User: The target is archaeal large ribosomal subunit protein uL23: MSIETFAILKHPLTTEKNVKLMQNENKLVFVVDRRASKIEIKKAAEELFKIKITKINTCILPSGKKKAYLKLSAETPAIDVATQLGLL

The starting design is a 90-residue minibinder: SEAERRRNAKTVRELSVPFETVVAQAKELKRIAEKREMPPGEIIAQLNFLLELLRMFLEVLNFDTKGARRLKRRIRKTMRKIRAIIAALQ

Folding the sequences together gives this model.
């Protein structure tokens, strides 16, 4: 695990909307380093949570923060990962 | 070996950077909690994520040097502070 990995994922977003994404689309949502590429975010999340990510979408919020939507593989329910991490 | 010692010292130096970010974020979440600017459940989720990062920092520091011992003590102290914040919110 590279130490740079720890700087990429800043914190989860666990609002009701984002919890529904876990349930309905198998997605986890994080605020990430603004400079991080999708490839770097994928690698960091896979290393940190020992999961497989199939797709990443990002957007820049009005605050200037970067939000990342992490689509997990079907065999890895996002709800289970969030529960193991104490996010719910 | 000398190479191992250099690698370990480098690891301690490099890990100190994300550790200080965790400390700063925990302090910010405590201020947010005191001002009631965020639902307690969302604060707790972010604090639990920080605890997971700190646990992983301890796993990376799988060697015994003076620098590693000092950083591990700081990590464990920060974990105790975070757990206290969570307990106060529950």
């Amino acid at each position: 695990m590279s130490i740079e990995t720890f700087a990429i994922l800043k914190h989860p977003l666990t609002t009701e909307k984002n919890v529904k994404l876990m349930q309905n689309e198998n997605k986890l949502v994080f605020v990430v380093d603004r400079r991080a590429s999708k490839i770097e975010i994928k690698k960091a999340a896979e290393e940190l949570f020992k999961i497989k990510i199939t797709k990443i979408n990002t957007c820049i919020l009005p605050s200037g923060k970067k939000k990342a939507y992490l689509k997990l593989s079907a065999e890895t329910p996002a709800i289970d990962v969030a529960t193991q991490l104490g996010l719910l | 070996s000398e190479a191992e010692r250099r690698r370990n010292a480098k690891t301690v130096r490099e890990l100190s950077v994300p550790f200080e970010t965790v400390v700063a974020q925990a302090k910010e979440l405590k201020r947010i909690a005191e001002k009631r600017e965020m639902p307690p459940g969302e604060i707790i989720a972010q604090l639990n994520f920080l605890l997971e990062l700190l646990r992983m920092f301890l796993e990376v520091l799988n060697f015994d040097t003076k620098g590693a011992r000092r950083l591990k003590r700081r990590i464990r102290k920060t974990m105790r502070k975070i757990r206290a914040i969570i307990a106060a919110l529950q």

Where do they meet?

Reply: Binder helix 1 rests against target I3 and F6. Helix 2 covers a broader surface that includes target F6, L48, L85 and G86, with binder F49 nestled among target L9 through P12, F30 and F49. All structures and effects described here are computed, and none has been measured.

User: Binder E52 touches target L85. What does E52P do?

Reply: It is predicted to weaken binding greatly, and no reliable complex emerges. Proline probably disrupts helix 2. The starting design remains the template, the best design so far, on which each variant is built.

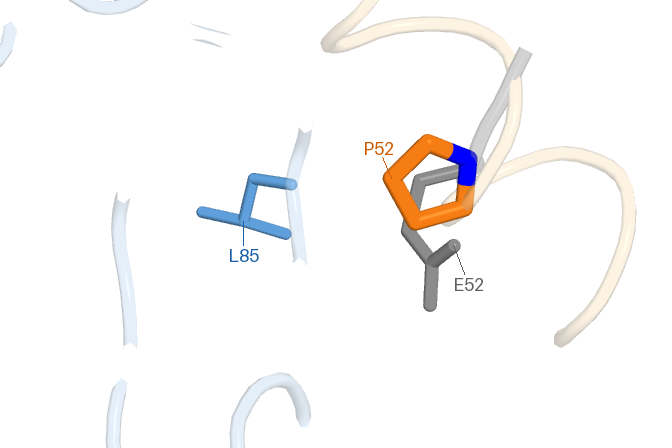
E52P beside target L85, with the old side chain gray, the new one orange and the target blue. Only one of the repeated predictions is pictured each time, with dashes for its possible hydrogen bonds; some don't hold up in repeat predictions, and the text doesn't count them.

User: What about E14I, where the glutamate lies against target I3?

Reply: This mutation is computed to be strongly unfavorable. The binder has no dependable placement, so there are no contacts to explain why.

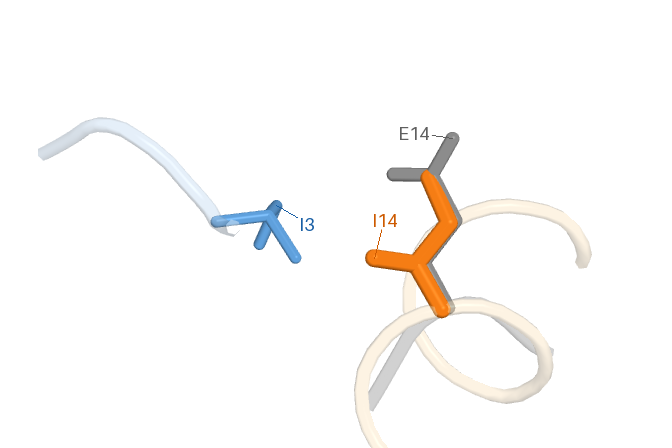
E14I beside target I3.

User: Binder L53 contacts target L48. How does L53M fare?

Reply: It is predicted to strengthen binding greatly and becomes the template. M53 meets target F6, perhaps because its flexible, unbranched chain fits well against the aromatic ring.

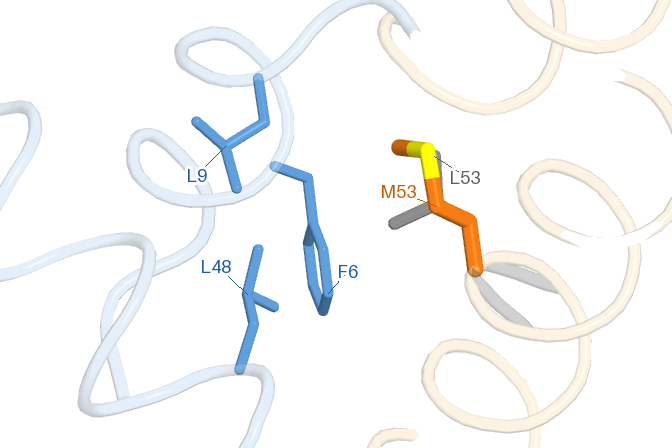
L53M with target F6, L9 and L48.

User: And E14R, at the position touching target I3?

Reply: Binding is predicted to weaken. R14 keeps that contact and adds a salt bridge to target E4, so the contacts alone do not account for the decline.

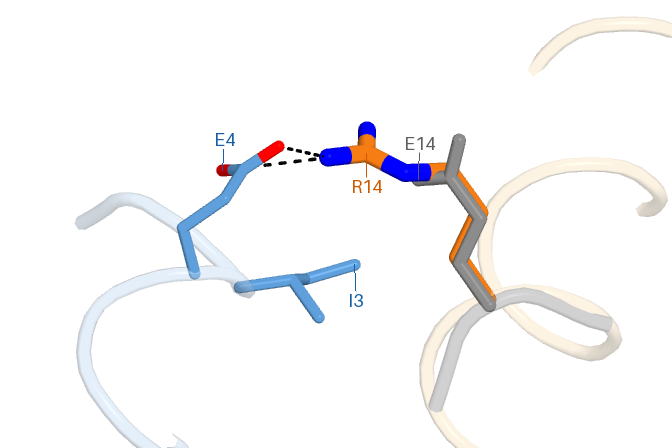
E14R with target I3 and E4.

User: Binder N48 touches target G86 and hydrogen-bonds to its backbone. What happens with N48R?

Reply: The change is computed to be unfavorable. Arginine makes the same interactions, possibly at a greater cost for holding its longer chain still.

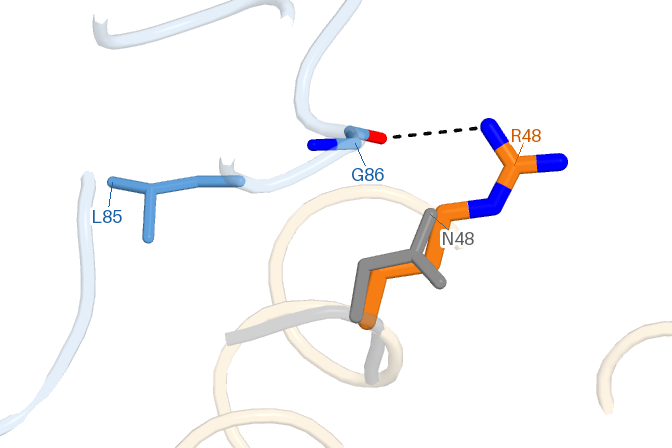
N48R with target L85 and G86.

User: Binder M53 sits against target F6. What does M53V do?

Reply: It is predicted to weaken binding sharply, leaving no convincing bound arrangement. Valine may be too short to fill the space that leucine or methionine occupies, and it suits helices less well.

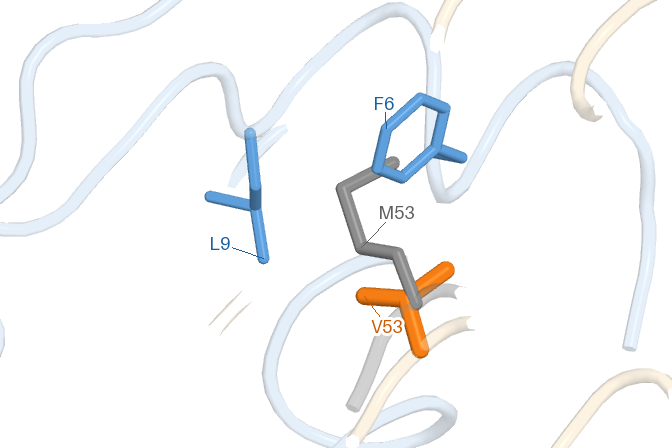
M53V with target F6 and L9.

User: Binder M56 touches target F6 and L48. How about M56K?

Reply: This variant is computed to be favorable and is the new template. K56 keeps both contacts, while binder F49 gains one with target L48. Lysine's carbon chain may preserve the packing while its charged tip stays in water.

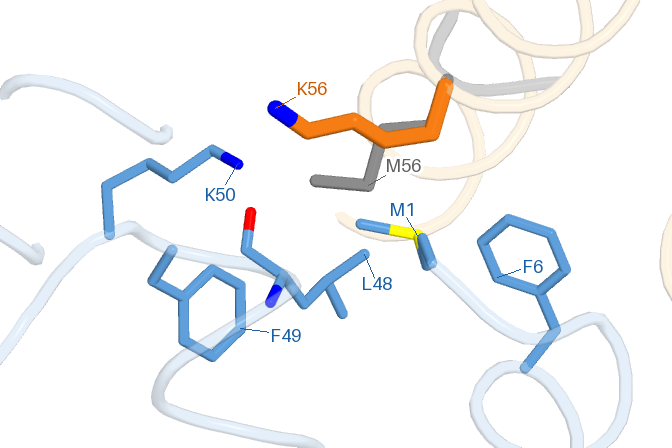
M56K with target M1, F6, L48, F49 and K50.

User: With K56 against target F6 and L48, what follows from K56E?

Reply: Binding is predicted to weaken greatly. E56 retains both neighbors and forms a salt bridge with target K50, but binder E42 loses target T15. The new pairing might pull helix 2 out of position.

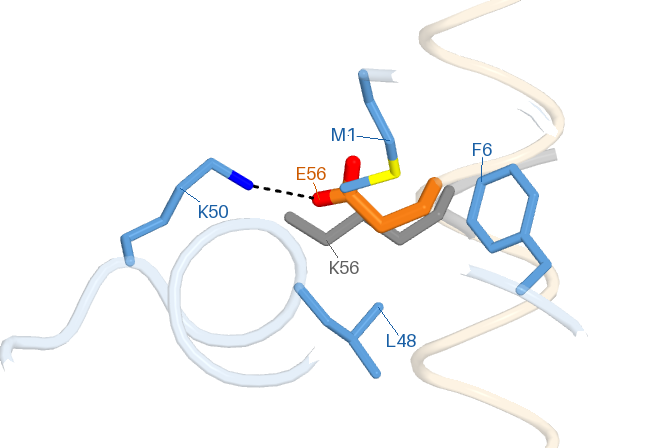
K56E with target M1, F6, L48 and K50.

User: And K56Y, replacing the same lysine at target F6 and L48?

Reply: Tyrosine is computed to be highly unfavorable. It keeps those contacts and reaches target M1, and binder E52 gains target L48. However, binder L15 and V60 lose target F6, and binder E42 loses target T15, suggesting that the bulky ring displaces packing elsewhere.

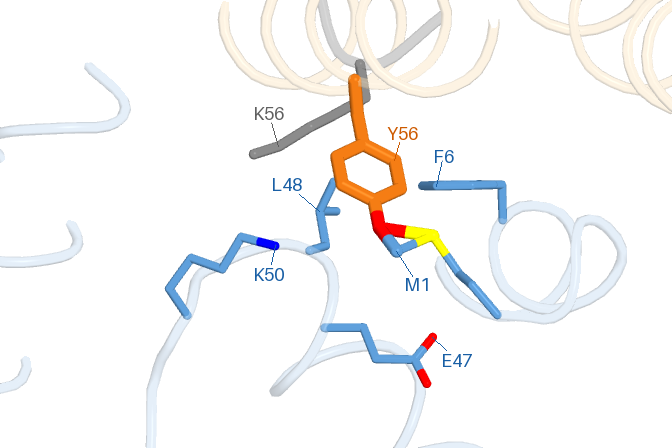
K56Y with target M1, F6, E47, L48 and K50.

User: Binder I44 only grazes target G86. Does I44V matter?

Reply: Predicted binding is essentially unchanged, and the template keeps I44. V44 makes no consistent contact with the target, as fits a peripheral position.

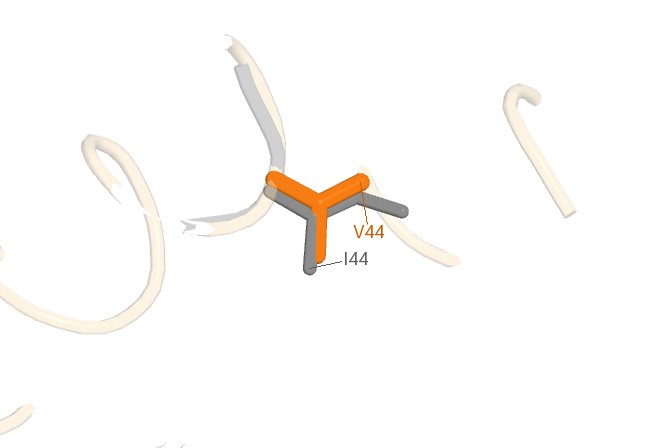
I44V, with no target residue near enough to draw.

User: Binder E14 still touches target I3. What does E14I do on this template?

Reply: It is predicted to weaken binding substantially. I14 still meets target I3, so the contacts give no clear cause. Glutamate may support helix 1 or the binder's charge balance better than either isoleucine or arginine.

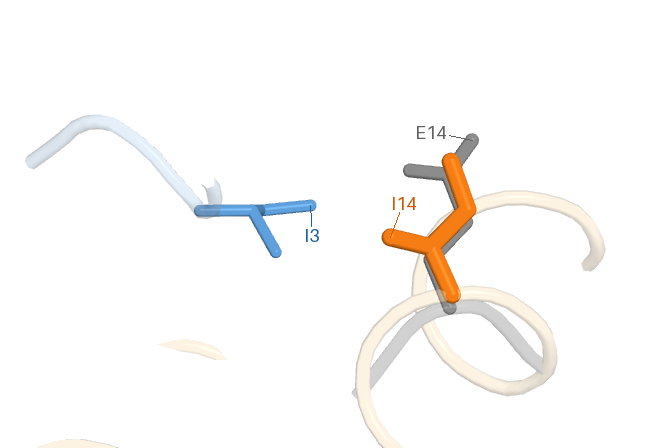
E14I next to target I3.

User: What about K56V, given the lysine's contacts with target F6 and L48?

Reply: That is computed to be very unfavorable. V56 holds both and adds target M1, but binder E42 loses target T15, as it does with glutamate or tyrosine here. Position 56 may influence how the whole helix sits.

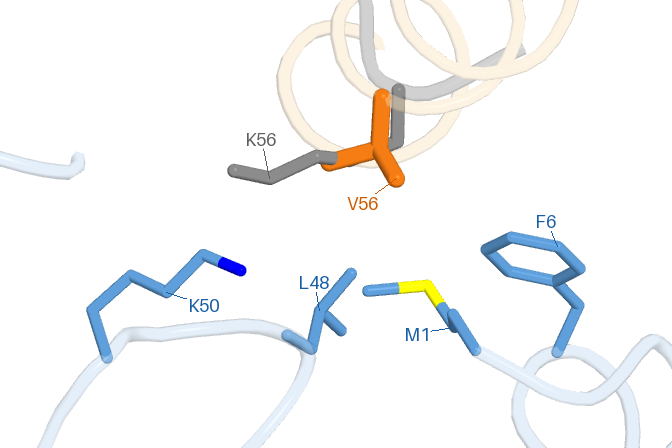
K56V with target M1, F6, L48 and K50.

User: Binder E52 rests on target L85. How does E52H compare?

Reply: Histidine is predicted to strengthen binding and joins the template. H52 keeps target L85, adds target L48 and F49, and hydrogen-bonds to the backbone of that L48. Its ring probably suits this nonpolar patch better than a carboxylate, without distorting the helix as proline would.

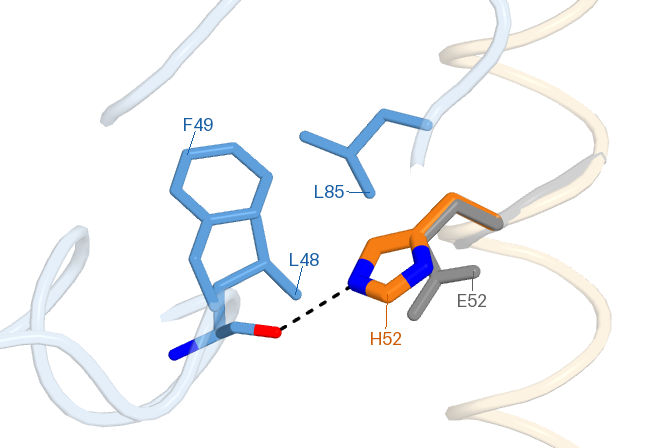
E52H with target L48, F49 and L85.

User: Binder F57 contacts target F6. What is the effect of F57V?

Reply: It is computed to be roughly neutral, so F57 stays. Valine still reaches target F6, although binder F49 and H52 lose target L48. An aromatic ring seems dispensable here.

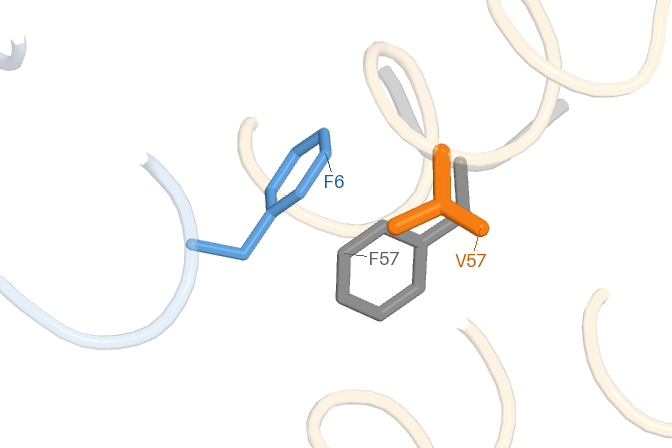
F57V beside target F6.

User: And Q46R, where the glutamine touches target H11?

Reply: Predicted binding holds about level, and the template is unchanged. R46 maintains the contact, while binder E42 loses target T15. That loss alone is therefore unlikely to explain the results at position 56.

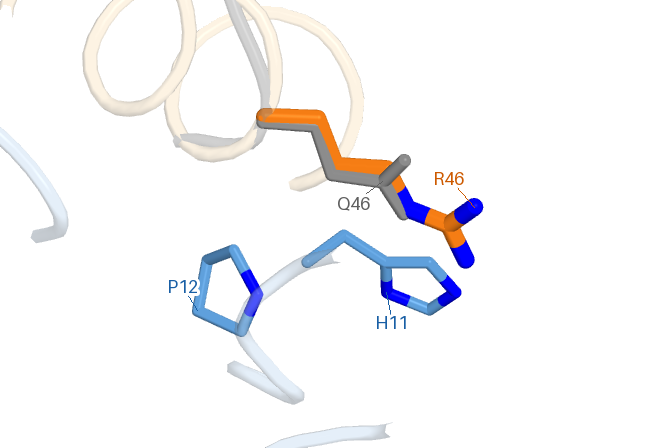
Q46R with target H11 and P12.

User: Binder F57 lies against target F6. What about F57M?

Reply: The computed effect is negligible, and the mutation is not kept. M57 touches target F6, while binder M53 loses a contact it has with target L48 in the template. Several nonpolar shapes appear to serve at position 57.

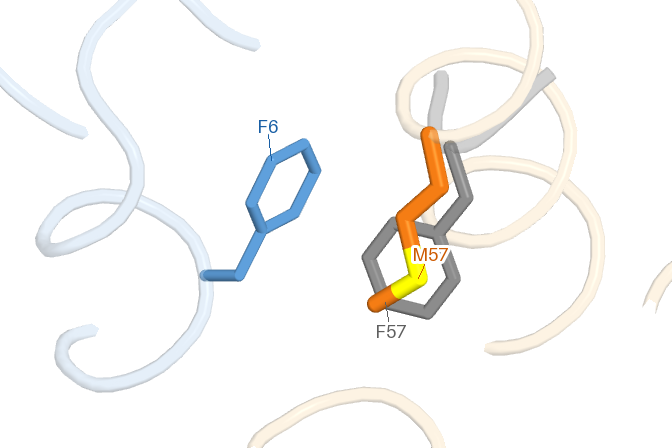
F57M beside target F6.

User: Which design is best overall?

Reply: The variant carrying E52H, L53M and M56K, which has a confidently modelled interface and is predicted to bind much more strongly than the start: SEAERRRNAKTVRELSVPFETVVAQAKELKRIAEKREMPPGEIIAQLNFLLHMLRKFLEVLNFDTKGARRLKRRIRKTMRKIRAIIAALQ

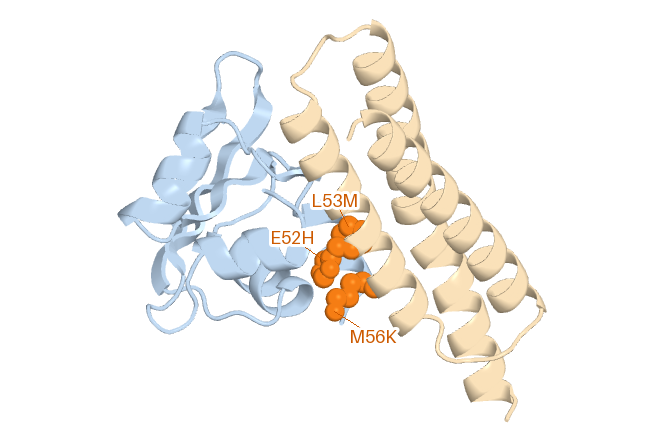
The final complex, with the target pale blue, the binder pale orange and the side chains changed by E52H, L53M and M56K as orange spheres.

User: What does this target want from a binder?

Reply: The predictions favor an intact helix 2 laid across the nonpolar surface formed by target F6, L48, F49 and L85. On the binder, they prefer flexible methionine at 53 against target F6, histidine at 52 for ring packing and a backbone hydrogen bond, and long, unbranched lysine at 56.

Binder F49 sits at the heart of the modelled interface, and binder L15, P18 and V60 help cover target I3 or F6, although no variant tests these positions. Binder E14 and N48 are preferred over the replacements tried, while 44, 46 and 57 tolerate theirs without gain.

The predictions argue against proline at 52, valine at 53, isoleucine at 14, arginine at 14 or 48, and glutamate, tyrosine or valine at 56. An added salt bridge or an extra contact at the rim is not enough to improve predicted binding; what they favor is a good fit on the central nonpolar patch, with the surrounding packing preserved.